Side-chain substitutions in a nanobody directed at a DUF721 protein

A surface crowded with arginines, interspersed with glutamates and small hydrophobic residues, poses a problem of both charge and fit: burying any part of it costs hydration, which a binder must repay with well-placed partners. Such a site, formed by helices and loops, was the subject here. The target was a DUF721 domain-containing protein from an Actinomycetes bacterium, possibly a single domain of it, and the binder was a 123-residue nanobody (VHH). All structures and binding effects described below were computed, and none was measured.

Target sequence: MGRDGLPPADARPSSRTSARTDRAEPVGSVLGELVRTRPWSEGMALGRLGRAWIEVVGERLAAECQPVRIQGSLLIVRASSAAWAAQVRFLAAEVARNANRLLRKEAIETVKVVVEVPR

Starting nanobody: QVQLVESGGGLVQAGGSLRLSCAASGSISSNNEMGWYRQAPGKERELVAAIASRGSADYADSVKGRFTISRDNAKNTVYLQMNSLKPEDTAVYYCNFQQLSLGRRFSDDYDYWGKGTPVTVSS

Residues are numbered sequentially along each chain rather than by an antibody scheme. Every substitution was made in the binder, and each round was compared with the template, meaning the best design up to that point.

Round 1. E33R, in CDR1, was computed to be strongly unfavorable. Binder Glu33 had formed a salt bridge with target Arg48, whereas the arginine variant could not be placed reliably on the target. In this template, the charge reversal probably turned an attraction into a repulsion. The starting design was retained.

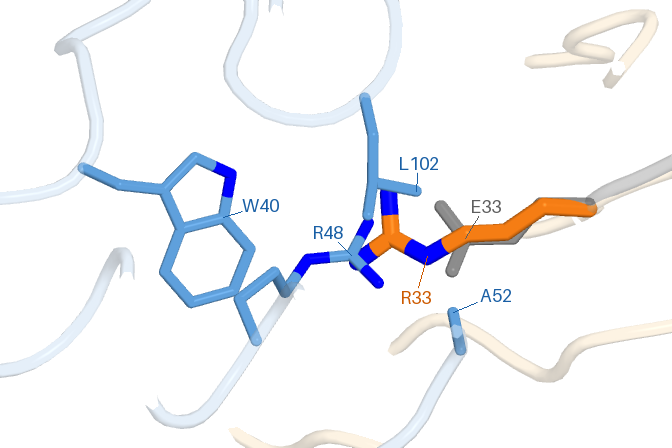
E33R overlaid on the template's pose near target Trp40, Arg48, Ala52 and Leu102, with the old side chain in gray, the new one in orange and target residues in blue. Throughout, dashed lines are the polar contacts of just the one model drawn; some don't hold up in repeat predictions, and the text doesn't count them.

Round 2. With R54Y, in CDR2, predicted affinity fell sharply. Binder Arg54 had lain against target Ile54 and Glu55, made a backbone hydrogen bond to Glu55 and paired with Glu59. The variant had no dependable binding mode and was discarded. Tyrosine can pack but carries no positive charge, so it presumably suited this acidic patch poorly.

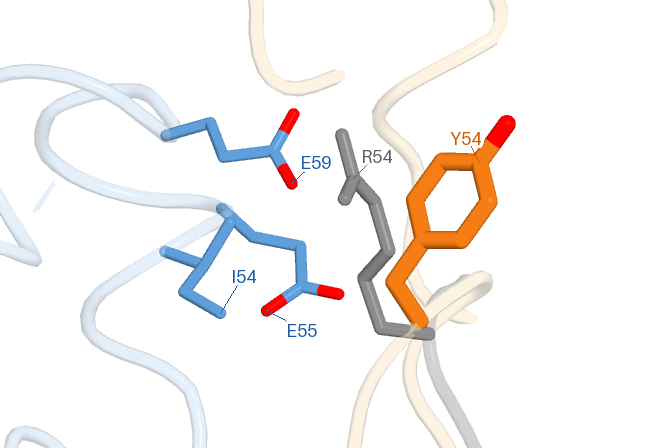
R54Y overlaid on the template's pose near target Ile54, Glu55 and Glu59.

Round 3. The calculation heavily disfavored S101Y, in CDR3. Binder Ser101 had only grazed target Asn98, yet tyrosine left the model without a convincing complex. So small a contact did not explain the result, although the ring may have crowded the loop. Serine was kept.

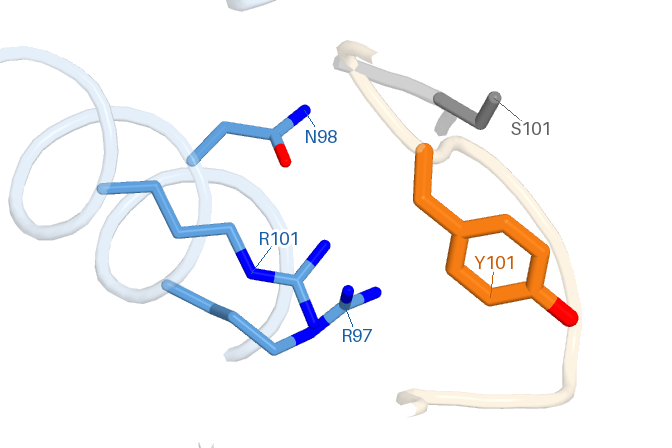
S101Y overlaid on the template's pose near target Arg97, Asn98 and Arg101.

Round 4. D58G, in CDR2, had a large negative predicted effect. Binder Asp58 had formed salt bridges with target Arg48 and Arg51 and also packed against the latter. Glycine removed a carboxylate that served both arginines, a likely reason why no reliable pose emerged. The template was unchanged.

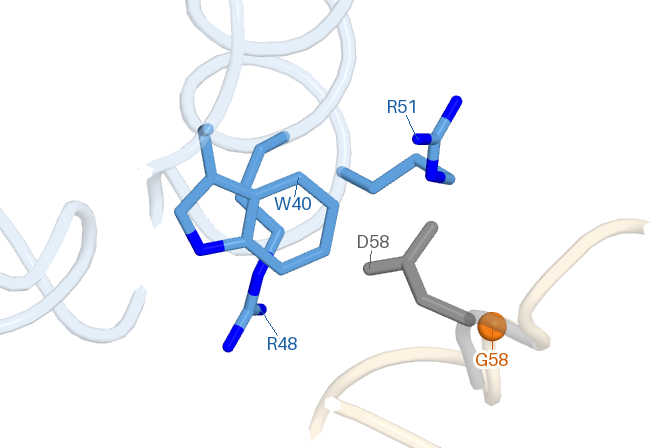
D58G overlaid on the template's pose near target Trp40, Arg48 and Arg51.

Round 5. S101N was computed to be highly unfavorable. Asparagine is polar and much smaller than tyrosine, but it too gave an uncertain placement where binder Ser101 had brushed target Asn98. The two results suggested that this position tolerated little added bulk, or that serine helped shape CDR3. The substitution was dropped.

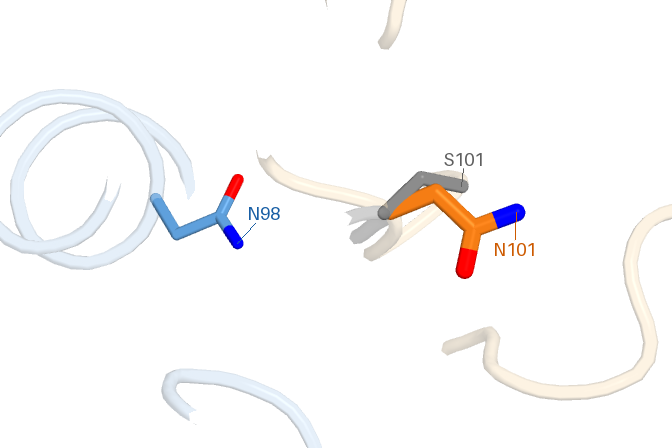
S101N overlaid on the template's pose near target Asn98.

Round 6. For D111E, in CDR3, the predicted effect was strongly negative. Binder Asp111 had formed a salt bridge with target Arg104. Glutamate preserved the charge and added just one methylene group, yet the complex could no longer be modelled with confidence. The position of the carboxylate apparently mattered, and aspartate stayed.

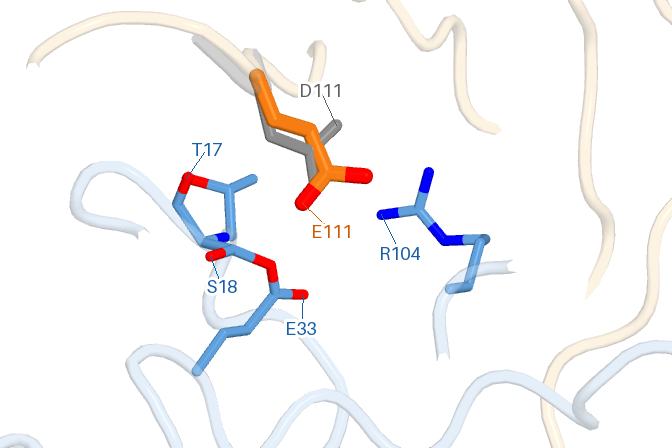
D111E overlaid on the template's pose near target Thr17, Ser18, Glu33 and Arg104.

Round 7. S56Y/G103D, in CDR2 and CDR3 respectively, lowered predicted affinity greatly. Binder Ser56 had rested on target Arg51 and hydrogen-bonded to its backbone, while binder Gly103 had made slight contact with target Glu94. The variant lacked a credible pose. Tyrosine may have been too large for the close approach to the backbone, or aspartate may have been repelled by Glu94, but the effects could not be separated. Neither was kept.

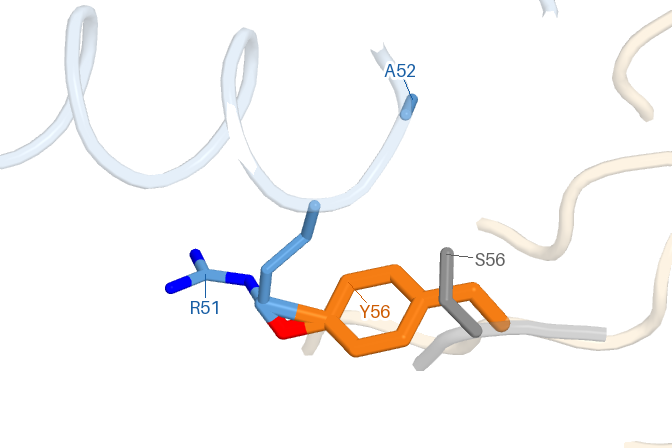
S56Y near target Arg51 and Ala52.

Round 8. S53G/L102A, also in CDR2 and CDR3, was strongly disfavored by the calculation. Binder Ser53 had hydrogen-bonded to target Glu55 through both backbone and side chain, and binder Leu102 had packed against target Val57 and Glu94. No dependable complex remained once the hydroxyl and most of the leucine side chain were gone. Either loss could have been responsible, and both residues were retained.

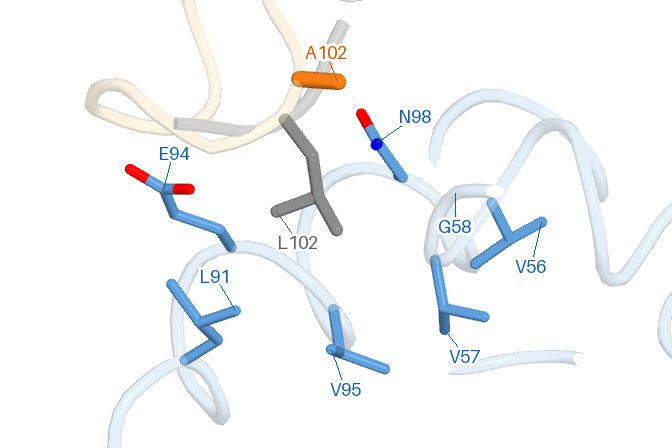
L102A overlaid on the template's pose near target Val57, Leu91, Glu94 and Val95.

Round 9. Predicted affinity fell steeply with A52N/D109L. Binder Ala52, in CDR2, had packed against target Glu55, whereas binder Asp109, in CDR3, had no consistent partner on the target. The variant could not be positioned reliably and was set aside. Asparagine may have crowded Glu55, or removing an acid may have reduced attraction to the basic target; neither was tested alone.

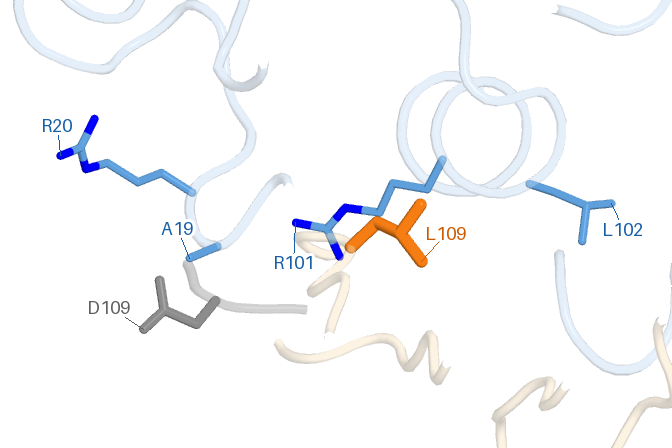
D109L overlaid on the template's pose near target Ala19, Arg20, Arg101 and Leu102.

Round 10. D111N had a large unfavorable effect in the calculation. Asparagine nearly matched binder Asp111 in shape but lacked the charge for its salt bridge with target Arg104, and the pose became uncertain. Together with round 6, this implied a need for both the negative charge and the short reach of aspartate, which was retained.

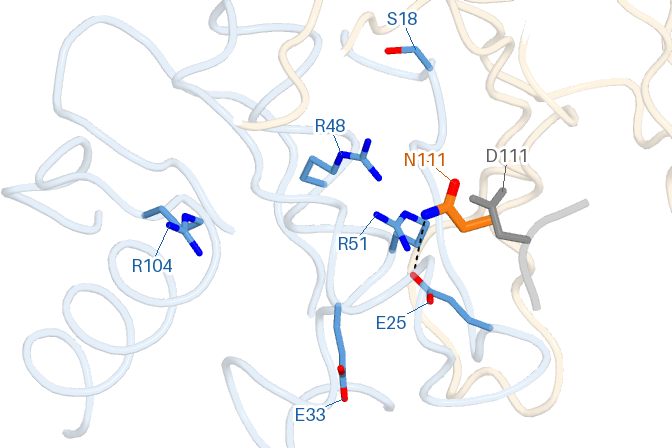
D111N with target Ser18, Glu25, Glu33, Arg48, Arg51 and Arg104.

Round 11. With N31G, in CDR1, predicted affinity rose sharply. Binder Asn31 had packed against target Glu55, which glycine only skimmed. The pose shifted, and binder Leu100 gained packing against target Asn98 and Arg101. CDR2 meanwhile lost the contact of its Ala52 with target Glu55, the backbone hydrogen bond from its Arg54 to Glu55, and the bond from its Ser56 to the backbone of target Arg51. Removing the side chain, or freeing the loop backbone, may have let CDR3 seat more closely. This variant became the template.

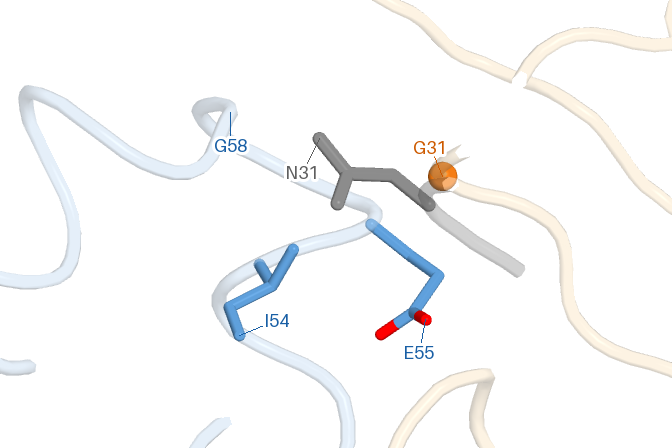
N31G near target Ile54, Glu55 and Gly58.

Round 12. Q98L, in CDR3, was favored by the calculation. Binder Gln98 had hydrogen-bonded to the backbone of target Arg101; leucine instead packed against target Leu102. The pose moved again, and binder Asp58 gained packing against target Arg48. A compact hydrophobic contact seemed to be worth more here than the hydrogen bond, perhaps because it avoided the cost of dehydrating an amide. Q98L was carried forward with N31G.

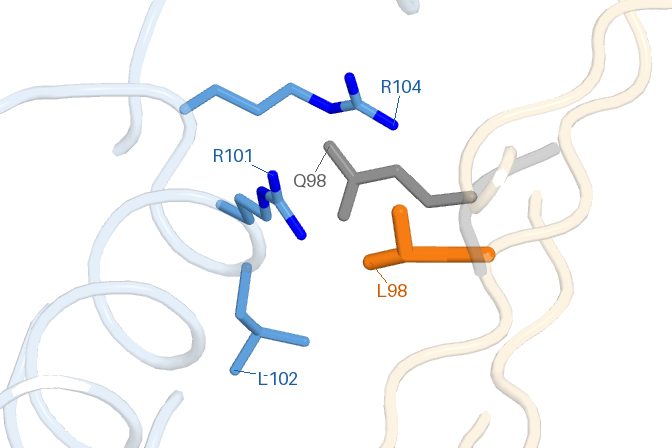
Q98L near target Arg101, Leu102 and Arg104.

Round 13. L98W was computed to be very unfavorable. Where binder Leu98 had fitted against target Leu102, tryptophan gave no trustworthy pose. Hydrophobicity alone thus appeared insufficient, and the rigid indole was probably too large for the space. Leucine remained in the template.

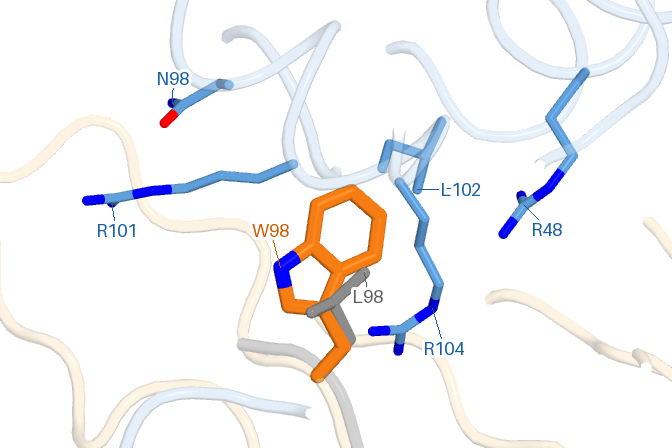
L98W overlaid on the template's pose near target Arg48, Asn98, Arg101, Leu102 and Arg104.

Round 14. For E33R/F106N, in CDR1 and CDR3, the predicted effect was positive. Binder position 33 lost its salt bridge with target Arg48, and the new arginine packed against target Leu102 while lying near the like-charged target Arg38. Binder Phe106 had packed against target Arg97; asparagine only lightly touched target Asp4, Arg97 and Arg101.

The pose shifted, and the framework engaged more of the target: binder Tyr37 packed against target Val35, binder Glu44 met target Arg36, and binder Arg45 formed a backbone-to-backbone hydrogen bond with target Leu34. Binder Asp58 lost its packing against target Arg48 and Arg51, and its salt bridges were now with Arg38 and Arg51. The new framework contacts may have outweighed these losses. Since E33R alone had been strongly disfavored in round 1, its effect evidently depended on F106N, the intervening substitutions or both. Neither member of the pair could be credited alone, and both entered the template.

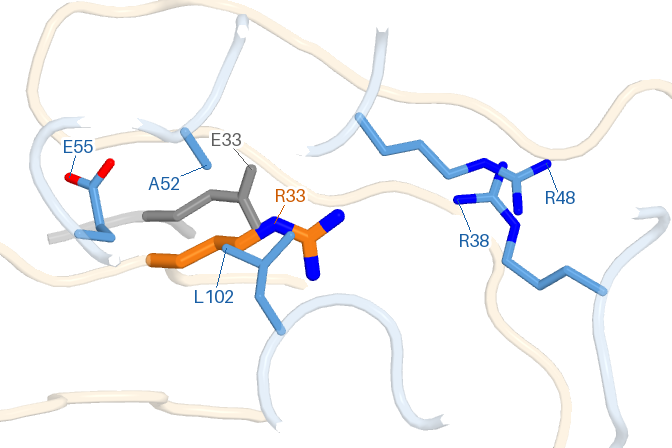
E33R near target Arg38, Arg48, Ala52, Glu55 and Leu102.

Round 15. D58E caused a large fall in predicted affinity. Binder Asp58 had bridged target Arg38 and Arg51, but in a shifted pose glutamate made neither salt bridge and merely packed against target Arg48. Considered alongside D58G, this suggested that the arginines needed a carboxylate held at aspartate's distance from the backbone. The template was kept.

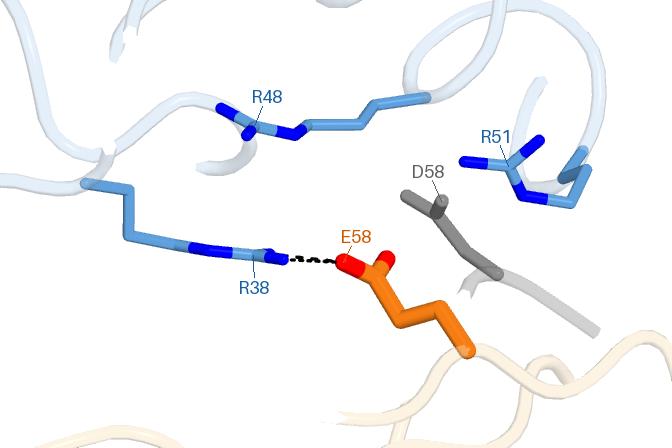
D58E near target Arg38, Arg48 and Arg51.

Round 16. N32K/A57D, in CDR1 and CDR2, was heavily disfavored by the calculation. Binder Asn32 had grazed target Glu55, whereas lysine found no stable partner. Binder position 57 barely reached target Arg51 as either alanine or aspartate, so neither new charge formed a salt bridge. In the altered pose, binder Arg33 left target Arg38 and packed against target Glu55, and binder Leu47 and Asp58 packed against target Arg48. However, binder Tyr37 and Glu44 lost their contacts with target Val35 and Arg36. That loss may have contributed, although it could not be assigned to either substitution. The pair was not adopted.

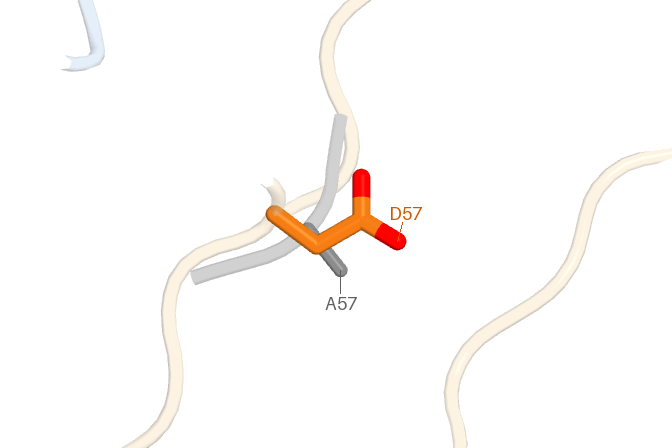
A57D, with the previous binder overlaid on the new pose and no target residue close enough to be drawn.

The best design overall was that of round 14, carrying N31G/E33R/Q98L/F106N. Its interface was modelled with confidence, and its predicted binding was far better than that of the starting nanobody.

Final nanobody: QVQLVESGGGLVQAGGSLRLSCAASGSISSGNRMGWYRQAPGKERELVAAIASRGSADYADSVKGRFTISRDNAKNTVYLQMNSLKPEDTAVYYCNFLQLSLGRRNSDDYDYWGKGTPVTVSS

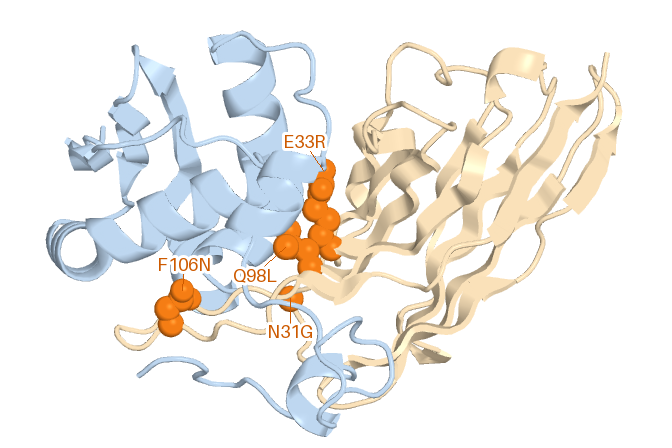
The whole final complex, with the target in pale blue, the binder in pale orange and side chains that differ from the start as orange spheres.

For this target, the predictions favored short acidic side chains facing the arginines: binder Asp58 at target Arg38 and Arg51, and binder Asp111 at target Arg104. The acidic patch was served by binder Arg54, paired with target Glu59, and binder Ser53, hydrogen-bonded to target Glu55. In CDR3, leucines supplied much of the packing, with binder Leu98 against target Leu102, binder Leu100 against target Asn98 and Arg101, and binder Leu102 against target Val57, Leu91, Glu94 and Val95. Glycine was preferred to asparagine at binder position 31, and serine to larger residues at 101. The framework also carried part of the modelled interface, with binder residues 44 to 47 running along target Leu34, Arg36 and Arg38, and binder Tyr37 and Trp113 packing against target Val35 and Arg104, although these positions were never varied.

The calculations argued against lengthening or neutralizing either key aspartate and against aromatic rings at binder positions 54, 98 and 101. Arginine at binder position 33 was favored only in the company of the other retained substitutions, and the predictions gave no support for introducing it alone.